# A minibinder for a Nocardia YwqK family antitoxin

The surface this binder covers is made largely of β-strands and their connecting loops, with acidic, basic and hydrophobic side chains mixed together. It belongs to a YwqK family antitoxin from Nocardia. All structures and binding outcomes here are model predictions, and experiments might show something different.

Target sequence: MKRIDLAVDAVSYADDQRLEHDGEPFTGEVVEQVGGQLVSQQFYVDGIAHGPEREWWADGGRKAEGEMRHGMPVGVHRFWHRNGQLAEEREFDDAGRMIRRRKWDENGDPVEIAAGRRARRGI

Starting binder, 91 residues: MKKKKLNKKDLKKIEKKVDNIFDYFQPENDEGDSYFAGREFIQLRHVLRNFDDKNVIKLLPAVEEFLDSERDEEKLIEAIKKASKILKKMK

Co-folded model of the target and the binder:
Amino acid sequence: MKRIDLAVDAVSYADDQRLEHDGEPFTGEVVEQVGGQLVSQQFYVDGIAHGPEREWWADGGRKAEGEMRHGMPVGVHRFWHRNGQLAEEREFDDAGRMIRRRKWDENGDPVEIAAGRRARRGI
Amino acid sequence: MKKKKLNKKDLKKIEKKVDNIFDYFQPENDEGDSYFAGREFIQLRHVLRNFDDKNVIKLLPAVEEFLDSERDEEKLIEAIKKASKILKKMK
């Protein structure tokens, strides 16, 4: 599997939003580092996000994890506070629609989601 | 990697990314759209790292502030405003 490391590689995005490397839609892994610390990891097929996605805080703590399929989020995406506590879960169906959302504060206590929130609109 | 000089085509692509982020942040959209705004900021960070341009370099702190903010909505709005101001100067 090819790997782009943004410390040494350049990327662009086509008019249709496909990720490109060397003028072609990219298939493989894209990573980004800040000060030697991995801060993002994404996977692409033909320039479209497909596979695991991860982010880290600058200190190396986990920040976000989820999975993409054909450019859409699927399954459970998780976000963490800087202190390592789970901050949010968003669950997506196979069509990329958010079907559940839960939040926690920095102490790990549940945070109530406001009633009457609308479902996500299409992009 | 040797960073490259910003050209007009690259500037248009950066502007499109900023426009996409603005579109996700319309008043009628719900909080689910902040997730997609976060992804657009990550992509913008990918692109901005390619260039050795003083104005582009100034965009990176605004992008990093949002990404470090746990996707905080106020930081998102502030980052969009900073990006728009910088892009105006480049035109």
């Amino acid at each position: 599997m090819k790997r782009i490391d943004l410390a040494v590689d350049a990327v662009s995005y086509a008019d249709d939003q496909r990720l490109e490397h060397d003028g072609e839609p990219f298939t493989g892994e894209v990573v980004e580092q800040v000060g030697g610390q991995l801060v993002s990891q994404q996977f692409y097929v033909d320039g479209i996000a497909h596979g695991p996605e991860r982010e880290w805080w600058a200190d190396g703590g986990r920040k976000a994890e989820g999975e993409m399929r054909h450019g859409m989020p699927v399954g459970v995406h998780r976000f963490w506070h800087r202190n390592g506590q789970l901050a949010e879960e968003r669950e997506f169906d196979d069509a990329g629609r958010m079907i559940r959302r839960r939040k926690w504060d920095e102490n790990g206590d549940p945070v109530e989601i406001a009633a009457g929130r609308r479902a996500r609109r299409g992009i | 990697m040797k960073k490259k000089k910003l050209n007009k085509k690259d500037l248009k692509k950066i502007e499109k990314k900023v426009d996409n982020i603005f579109d996700y942040f319309q008043p009628e959209n719900d909080e689910g759209d902040s997730y997609f705004a976060g992804r657009e900021f990550i992509q913008l960070r990918h692109v901005l790292r390619n260039f050795d341009d003083k104005n582009v370099i100034k965009l990176l702190p605004a992008v990093e502030e949002f990404l470090d903010s746990e996707r905080d909505e106020e930081k998102l709005i502030e980052a969009i405003k900073k990006a728009s101001k910088i892009l105006k100067k480049m035109k």

The binder lays its second helix across the strands, while the loop after its third helix reaches toward target Trp57 and His81. Each mutant is made from, and compared with, the best design so far, called the parent sequence.

## I77E

After I77E, does the binder bind the target more or less avidly?

Result: More avidly, the model predicts. Binder position 77, in the fourth helix, has no lasting target contact as either isoleucine or glutamate, so the contacts do not explain the gain. I77E joins the parent sequence.

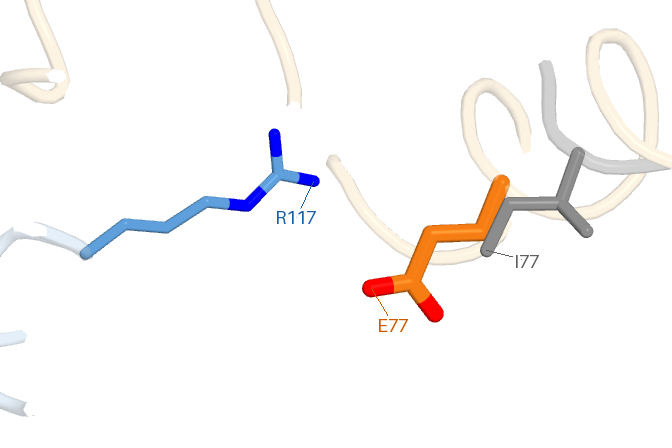
I77E near target Arg117, with the old side chain gray, the new one orange and target residues blue. Throughout, dashed lines are the polar contacts of just the one model drawn; the text goes by what most predictions agree on, which may be fewer bonds.

## Y35F/R71S

Does Y35F/R71S weaken or strengthen the binder's association with the target?

Result: Neither, by prediction, so the parent sequence stays. In the second helix, binder Phe35 gives up tyrosine's hydrogen bond to target His77 and its contact with Arg90, but still rests against Pro73, His77, Phe79 and Phe92. In the loop, binder Ser71 loses arginine's salt bridge to target Glu55. Both changes may be harmless, or they may cancel.

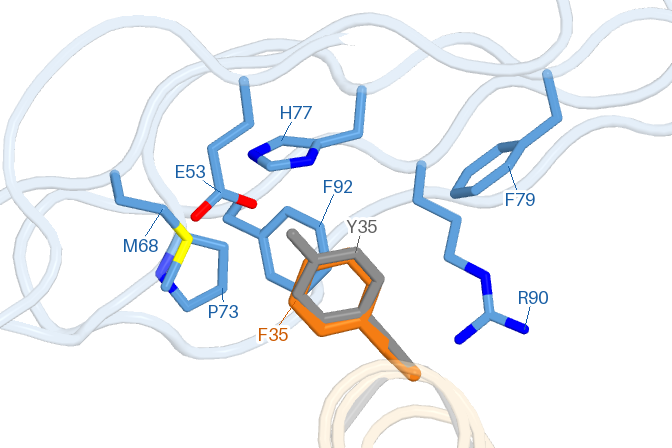
Y35F with target Pro73, His77, Phe79 and Phe92.

## K17R/R49L

Following K17R/R49L, how does the binder compare with the parent sequence?

Result: It is predicted to bind worse. Binder Arg17, in the first helix, keeps lysine's contacts with target Tyr13 and Gln17. Binder Leu49, in the second, trades a salt bridge with target Glu32 for packing against Leu6. The lost charge pair is a plausible cause, though neither change is tested alone.

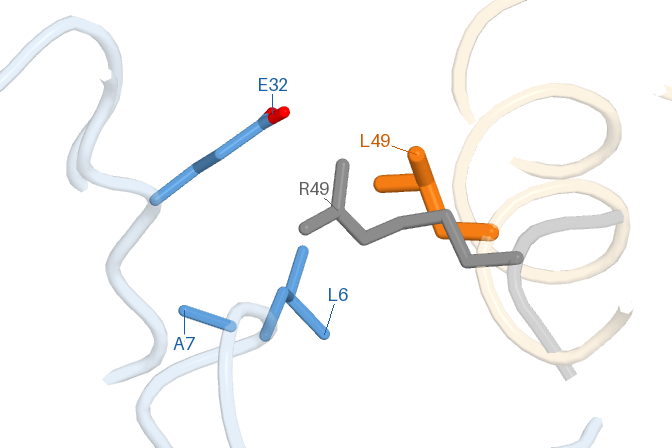
R49L with target Leu6, Ala7 and Glu32.

## R39L/I42N

Is the target held more or less avidly after R39L/I42N?

Result: Far less avidly, the model suggests. Both positions lie in the second helix. Binder Arg39 pairs with target Glu53 and lies against Met68, whereas leucine only grazes Gly71. Binder Asn42 adds a hydrogen bond to target Gln42, where isoleucine hardly made contact, but the binder shifts. Leaving Glu53 without its partner may be the main cost.

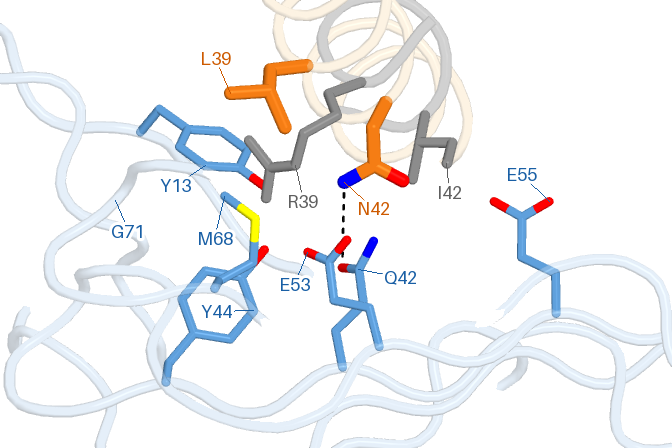
R39L/I42N with target Gln42, Glu53, Glu55 and Met68.

## K17Q/R45K

Does K17Q/R45K loosen or tighten the association?

Result: It is expected to loosen it. Binder Gln17 loses lysine's contacts with target Tyr13 and Gln17. Binder Lys45, in the second helix, keeps the salt bridge to target Glu32 but not arginine's packing against it. Either loss could be responsible.

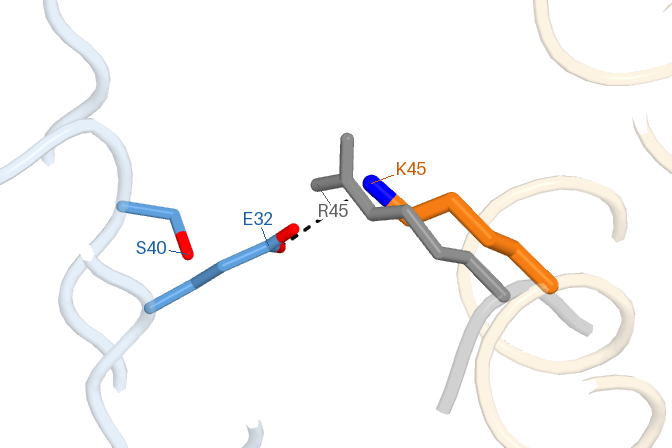
R45K with target Glu32 and Ser40.

## Q26L/E73K

How does Q26L/E73K compare with the parent sequence?

Result: Its computed binding is worse. Binder position 26, in the first helix, makes no persistent contact before or after. In the fourth helix, binder Glu73 forms a salt bridge with target Arg120, which lysine cannot. Reversing the charge beside the target's arginine-rich tail plausibly hurts.

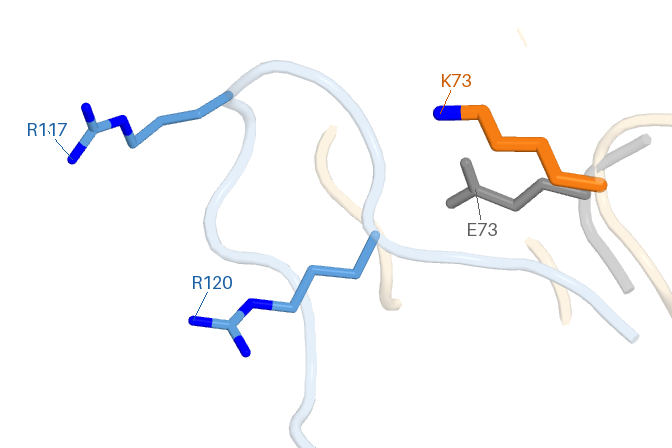
E73K with target Arg117 and Arg120.

## R39V/E70T

After R39V/E70T, is binding more or less avid?

Result: Much less avid, according to the prediction. Binder Val39 loses arginine's hold on target Glu53 and Met68. In the loop, binder Glu70 lies against target Trp57 and hydrogen-bonds to His81, and threonine does neither. The binder shifts, probably because these shorter side chains cannot reach the old partners.

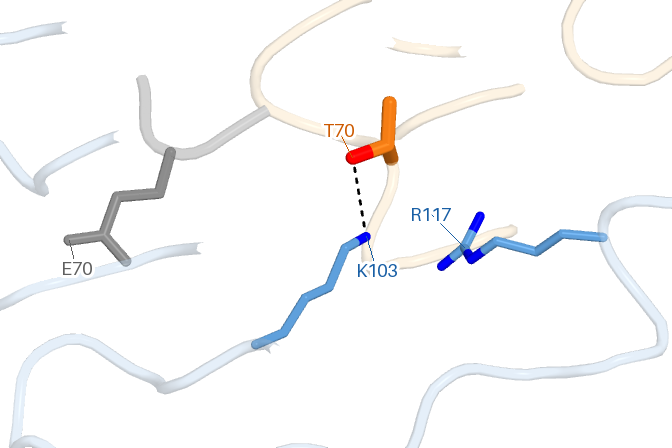
E70T with target Lys103 and Arg117, the old binder laid onto the new pose.

## I42K

Does I42K weaken or strengthen the association?

Result: It weakens it in the model. Where isoleucine only brushes the target, binder Lys42 forms salt bridges with Glu53 and Glu55. However, the binder moves and loses hydrogen bonds to target His77, Lys63 and Arg82. Those glutamates already pair with binder Arg39 and Arg71 in the parent sequence, so another positive charge may disturb more than it adds.

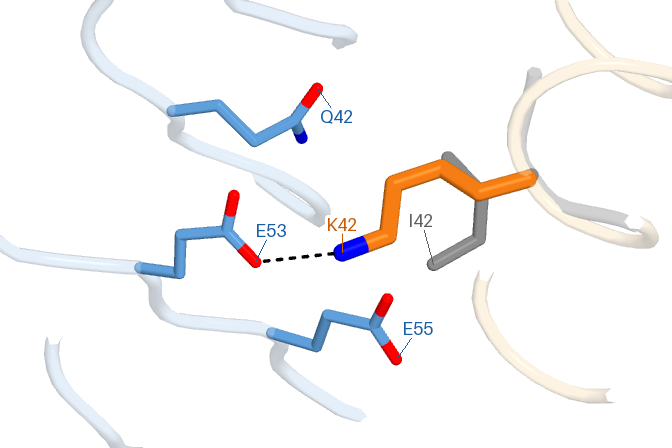
I42K with target Gln42, Glu53 and Glu55.

## P27W/Y35M

Following P27W/Y35M, how does binding compare with that of the parent sequence?

Result: It is predicted to be worse. At binder loop position 27, tryptophan touches target Arg118, where proline touched Arg121. Binder Met35 keeps target Pro73 and Phe92 but loses His77, Phe79 and Arg90, and the pose changes. A flexible chain may cover this patch less well than a flat ring.

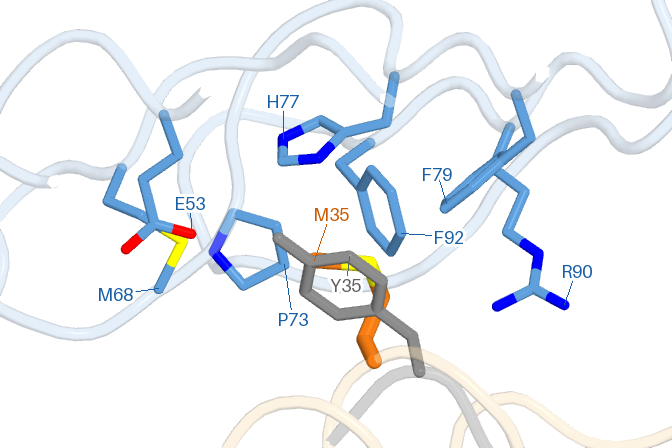
Y35M with target Pro73, His77, Phe79, Arg90 and Phe92.

## E31Y/E70S

Does the binder hold on more or less avidly after E31Y/E70S?

Result: Less avidly, the model indicates. At binder loop position 31, tyrosine keeps contact with target Met98 and Arg101 and adds Ile113 and a hydrogen bond to the Ala114 backbone, but forfeits the salt bridge to Arg101. Binder Ser70 loses target Trp57 and only skims His81. The added contacts apparently fail to repay these losses.

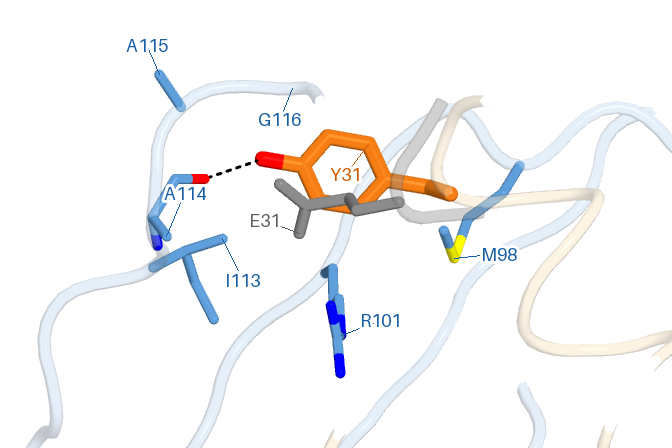
E31Y with target Met98, Arg101, Ile113 and Ala114.

## E31L/R39F

Is the association weakened or strengthened by E31L/R39F?

Result: It is predicted to be greatly weakened. The model cannot place this mutant with confidence, so its contacts are unknown. The changes remove the binder charges that paired with target Arg101 and Glu53, which may leave too little to orient the binder.

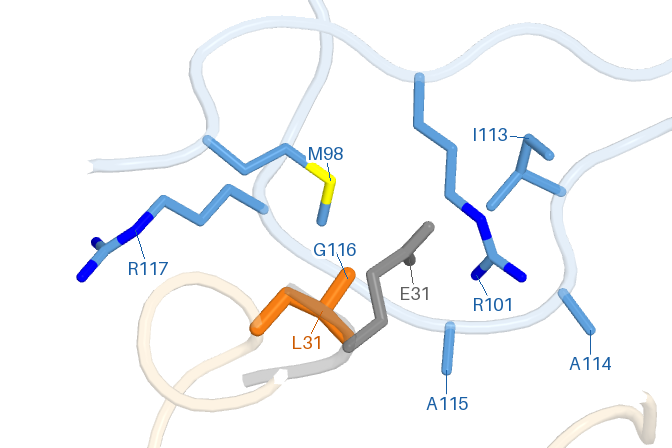
E31L with target Met98, Arg101 and Arg117.

## E31D/Y35F

How does E31D/Y35F measure up against the parent sequence?

Result: It is expected to bind better. Binder Asp31 leaves target Met98 and Arg101 and makes backbone-to-backbone hydrogen bonds with Arg117 and Arg118. Binder Phe35 again covers the patch around target Phe79 without the hydrogen bond to His77. This mutant alone cannot show which change helps, and both enter the parent sequence.

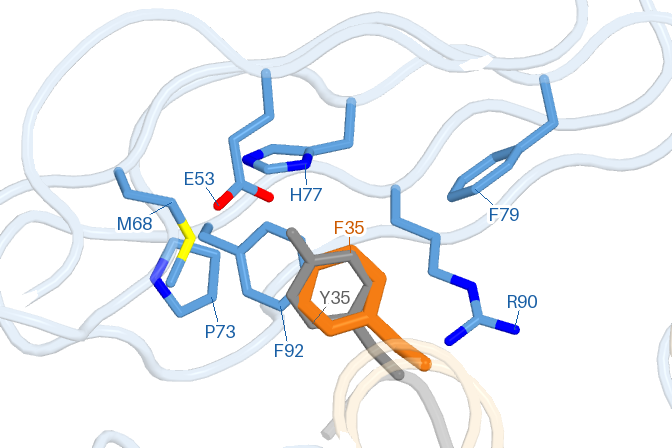
Y35F with target Pro73, His77, Phe79 and Phe92.

## R49K

After R49K, does the binder bind more or less avidly?

Result: Less avidly, by prediction. Binder Lys49 keeps the salt bridge to target Glu32 but loses arginine's hydrogen bond to the Leu6 backbone. The binder shifts, and its first helix loses contacts with target Tyr13 and Gln17. Arginine's forked tip probably serves two partners at once, so charge alone seems insufficient.

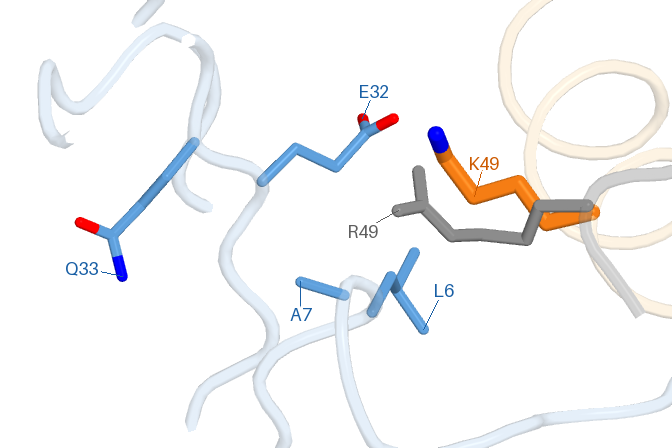
R49K with target Leu6 and Glu32.

## D31E

Does D31E weaken or strengthen the association?

Result: Neither, in the model, and Asp31 stays. Binder Glu31 trades the backbone bonds to target Arg117 and Arg118 for its earlier contacts with Met98 and Arg101. Either acid seems to serve, which suggests that Y35F supplied the preceding gain and that R71S may have masked it earlier.

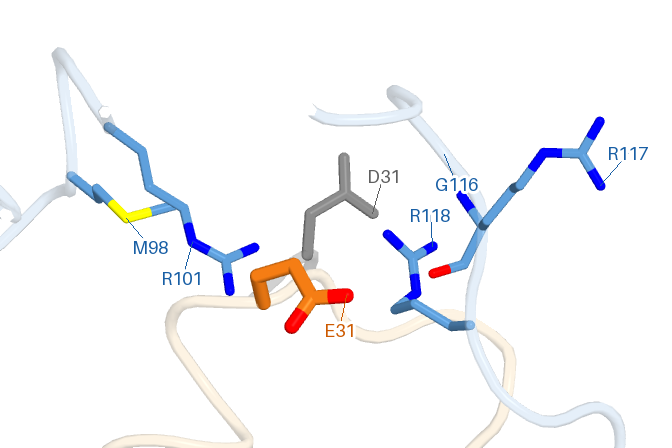
D31E with target Met98, Arg101, Arg117 and Arg118.

## D31L/F35Y

Following D31L/F35Y, how does the binder compare with the parent sequence?

Result: Its predicted binding is far worse. Binder Tyr35 regains the hydrogen bond to target His77, but Leu31 loses Arg117 and Arg118 and only grazes Gly96. An earlier parent sequence tolerated Tyr35, so much of the drop probably comes from placing leucine among the target's arginines.

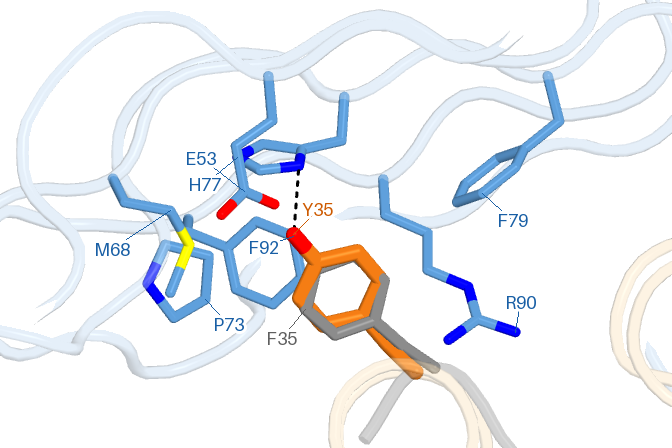
F35Y with target His77, Phe79, Arg90 and Phe92.

## P27A/D30E

After P27A/D30E, is the target bound more or less avidly?

Result: More avidly, the model predicts, and both changes are kept. In the loop before the second helix, binder Ala27 loses proline's faint contact with target Arg117. Binder Glu30 just brushes Gly116, where aspartate lay against Arg118. These contacts do not account for the improvement.

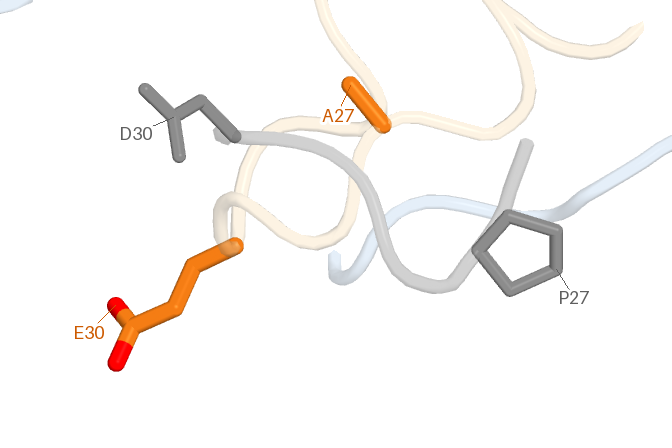
P27A/D30E, with the old binder laid onto the new pose and no target residue close enough to draw.

## What this target wants from a binder

The best design carries P27A/D30E/E31D/Y35F/I77E. It is predicted to bind far better than the starting binder, with a confidently modelled interface.

Final sequence: MKKKKLNKKDLKKIEKKVDNIFDYFQAENEDGDSFFAGREFIQLRHVLRNFDDKNVIKLLPAVEEFLDSERDEEKLEEAIKKASKILKKMK

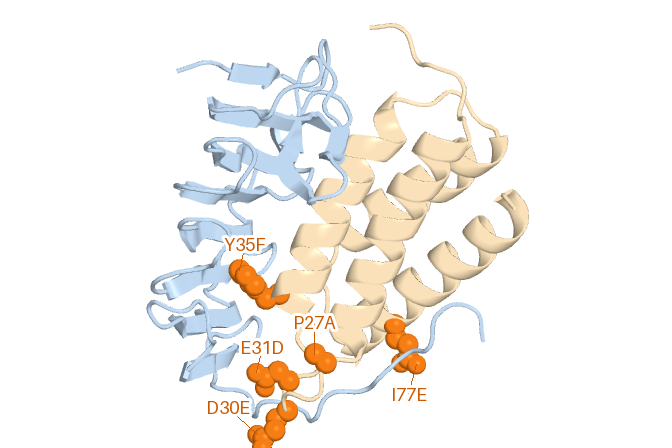
The final complex, with the target pale blue, the binder pale orange and the changed side chains as orange spheres.

The predictions favor an interface carried by the second helix. Binder position 35 wants an aromatic ring, apparently best as phenylalanine, against target Pro73, His77, Phe79 and Phe92. Binder Arg39 pairs with target Glu53, and Arg45 and Arg49 with Glu32, while His46 hydrogen-bonds to Tyr13 and Glu32.

Around this core, the model favors an acid at binder position 31 near the target's arginines, Glu70 against target Trp57 and His81, and a long basic side chain at binder position 17 by target Tyr13 and Gln17. Much of this evidence comes from paired changes. Binder Glu77 and the Ala27/Glu30 pair are also favored, for reasons the contacts leave open.

The predictions argue against hydrophobic replacements at binder positions 31 and 39, shorter side chains at 70, and lysine at 42 or 49. A new salt bridge seems to be a poor trade if it moves the binder off the contacts it already has.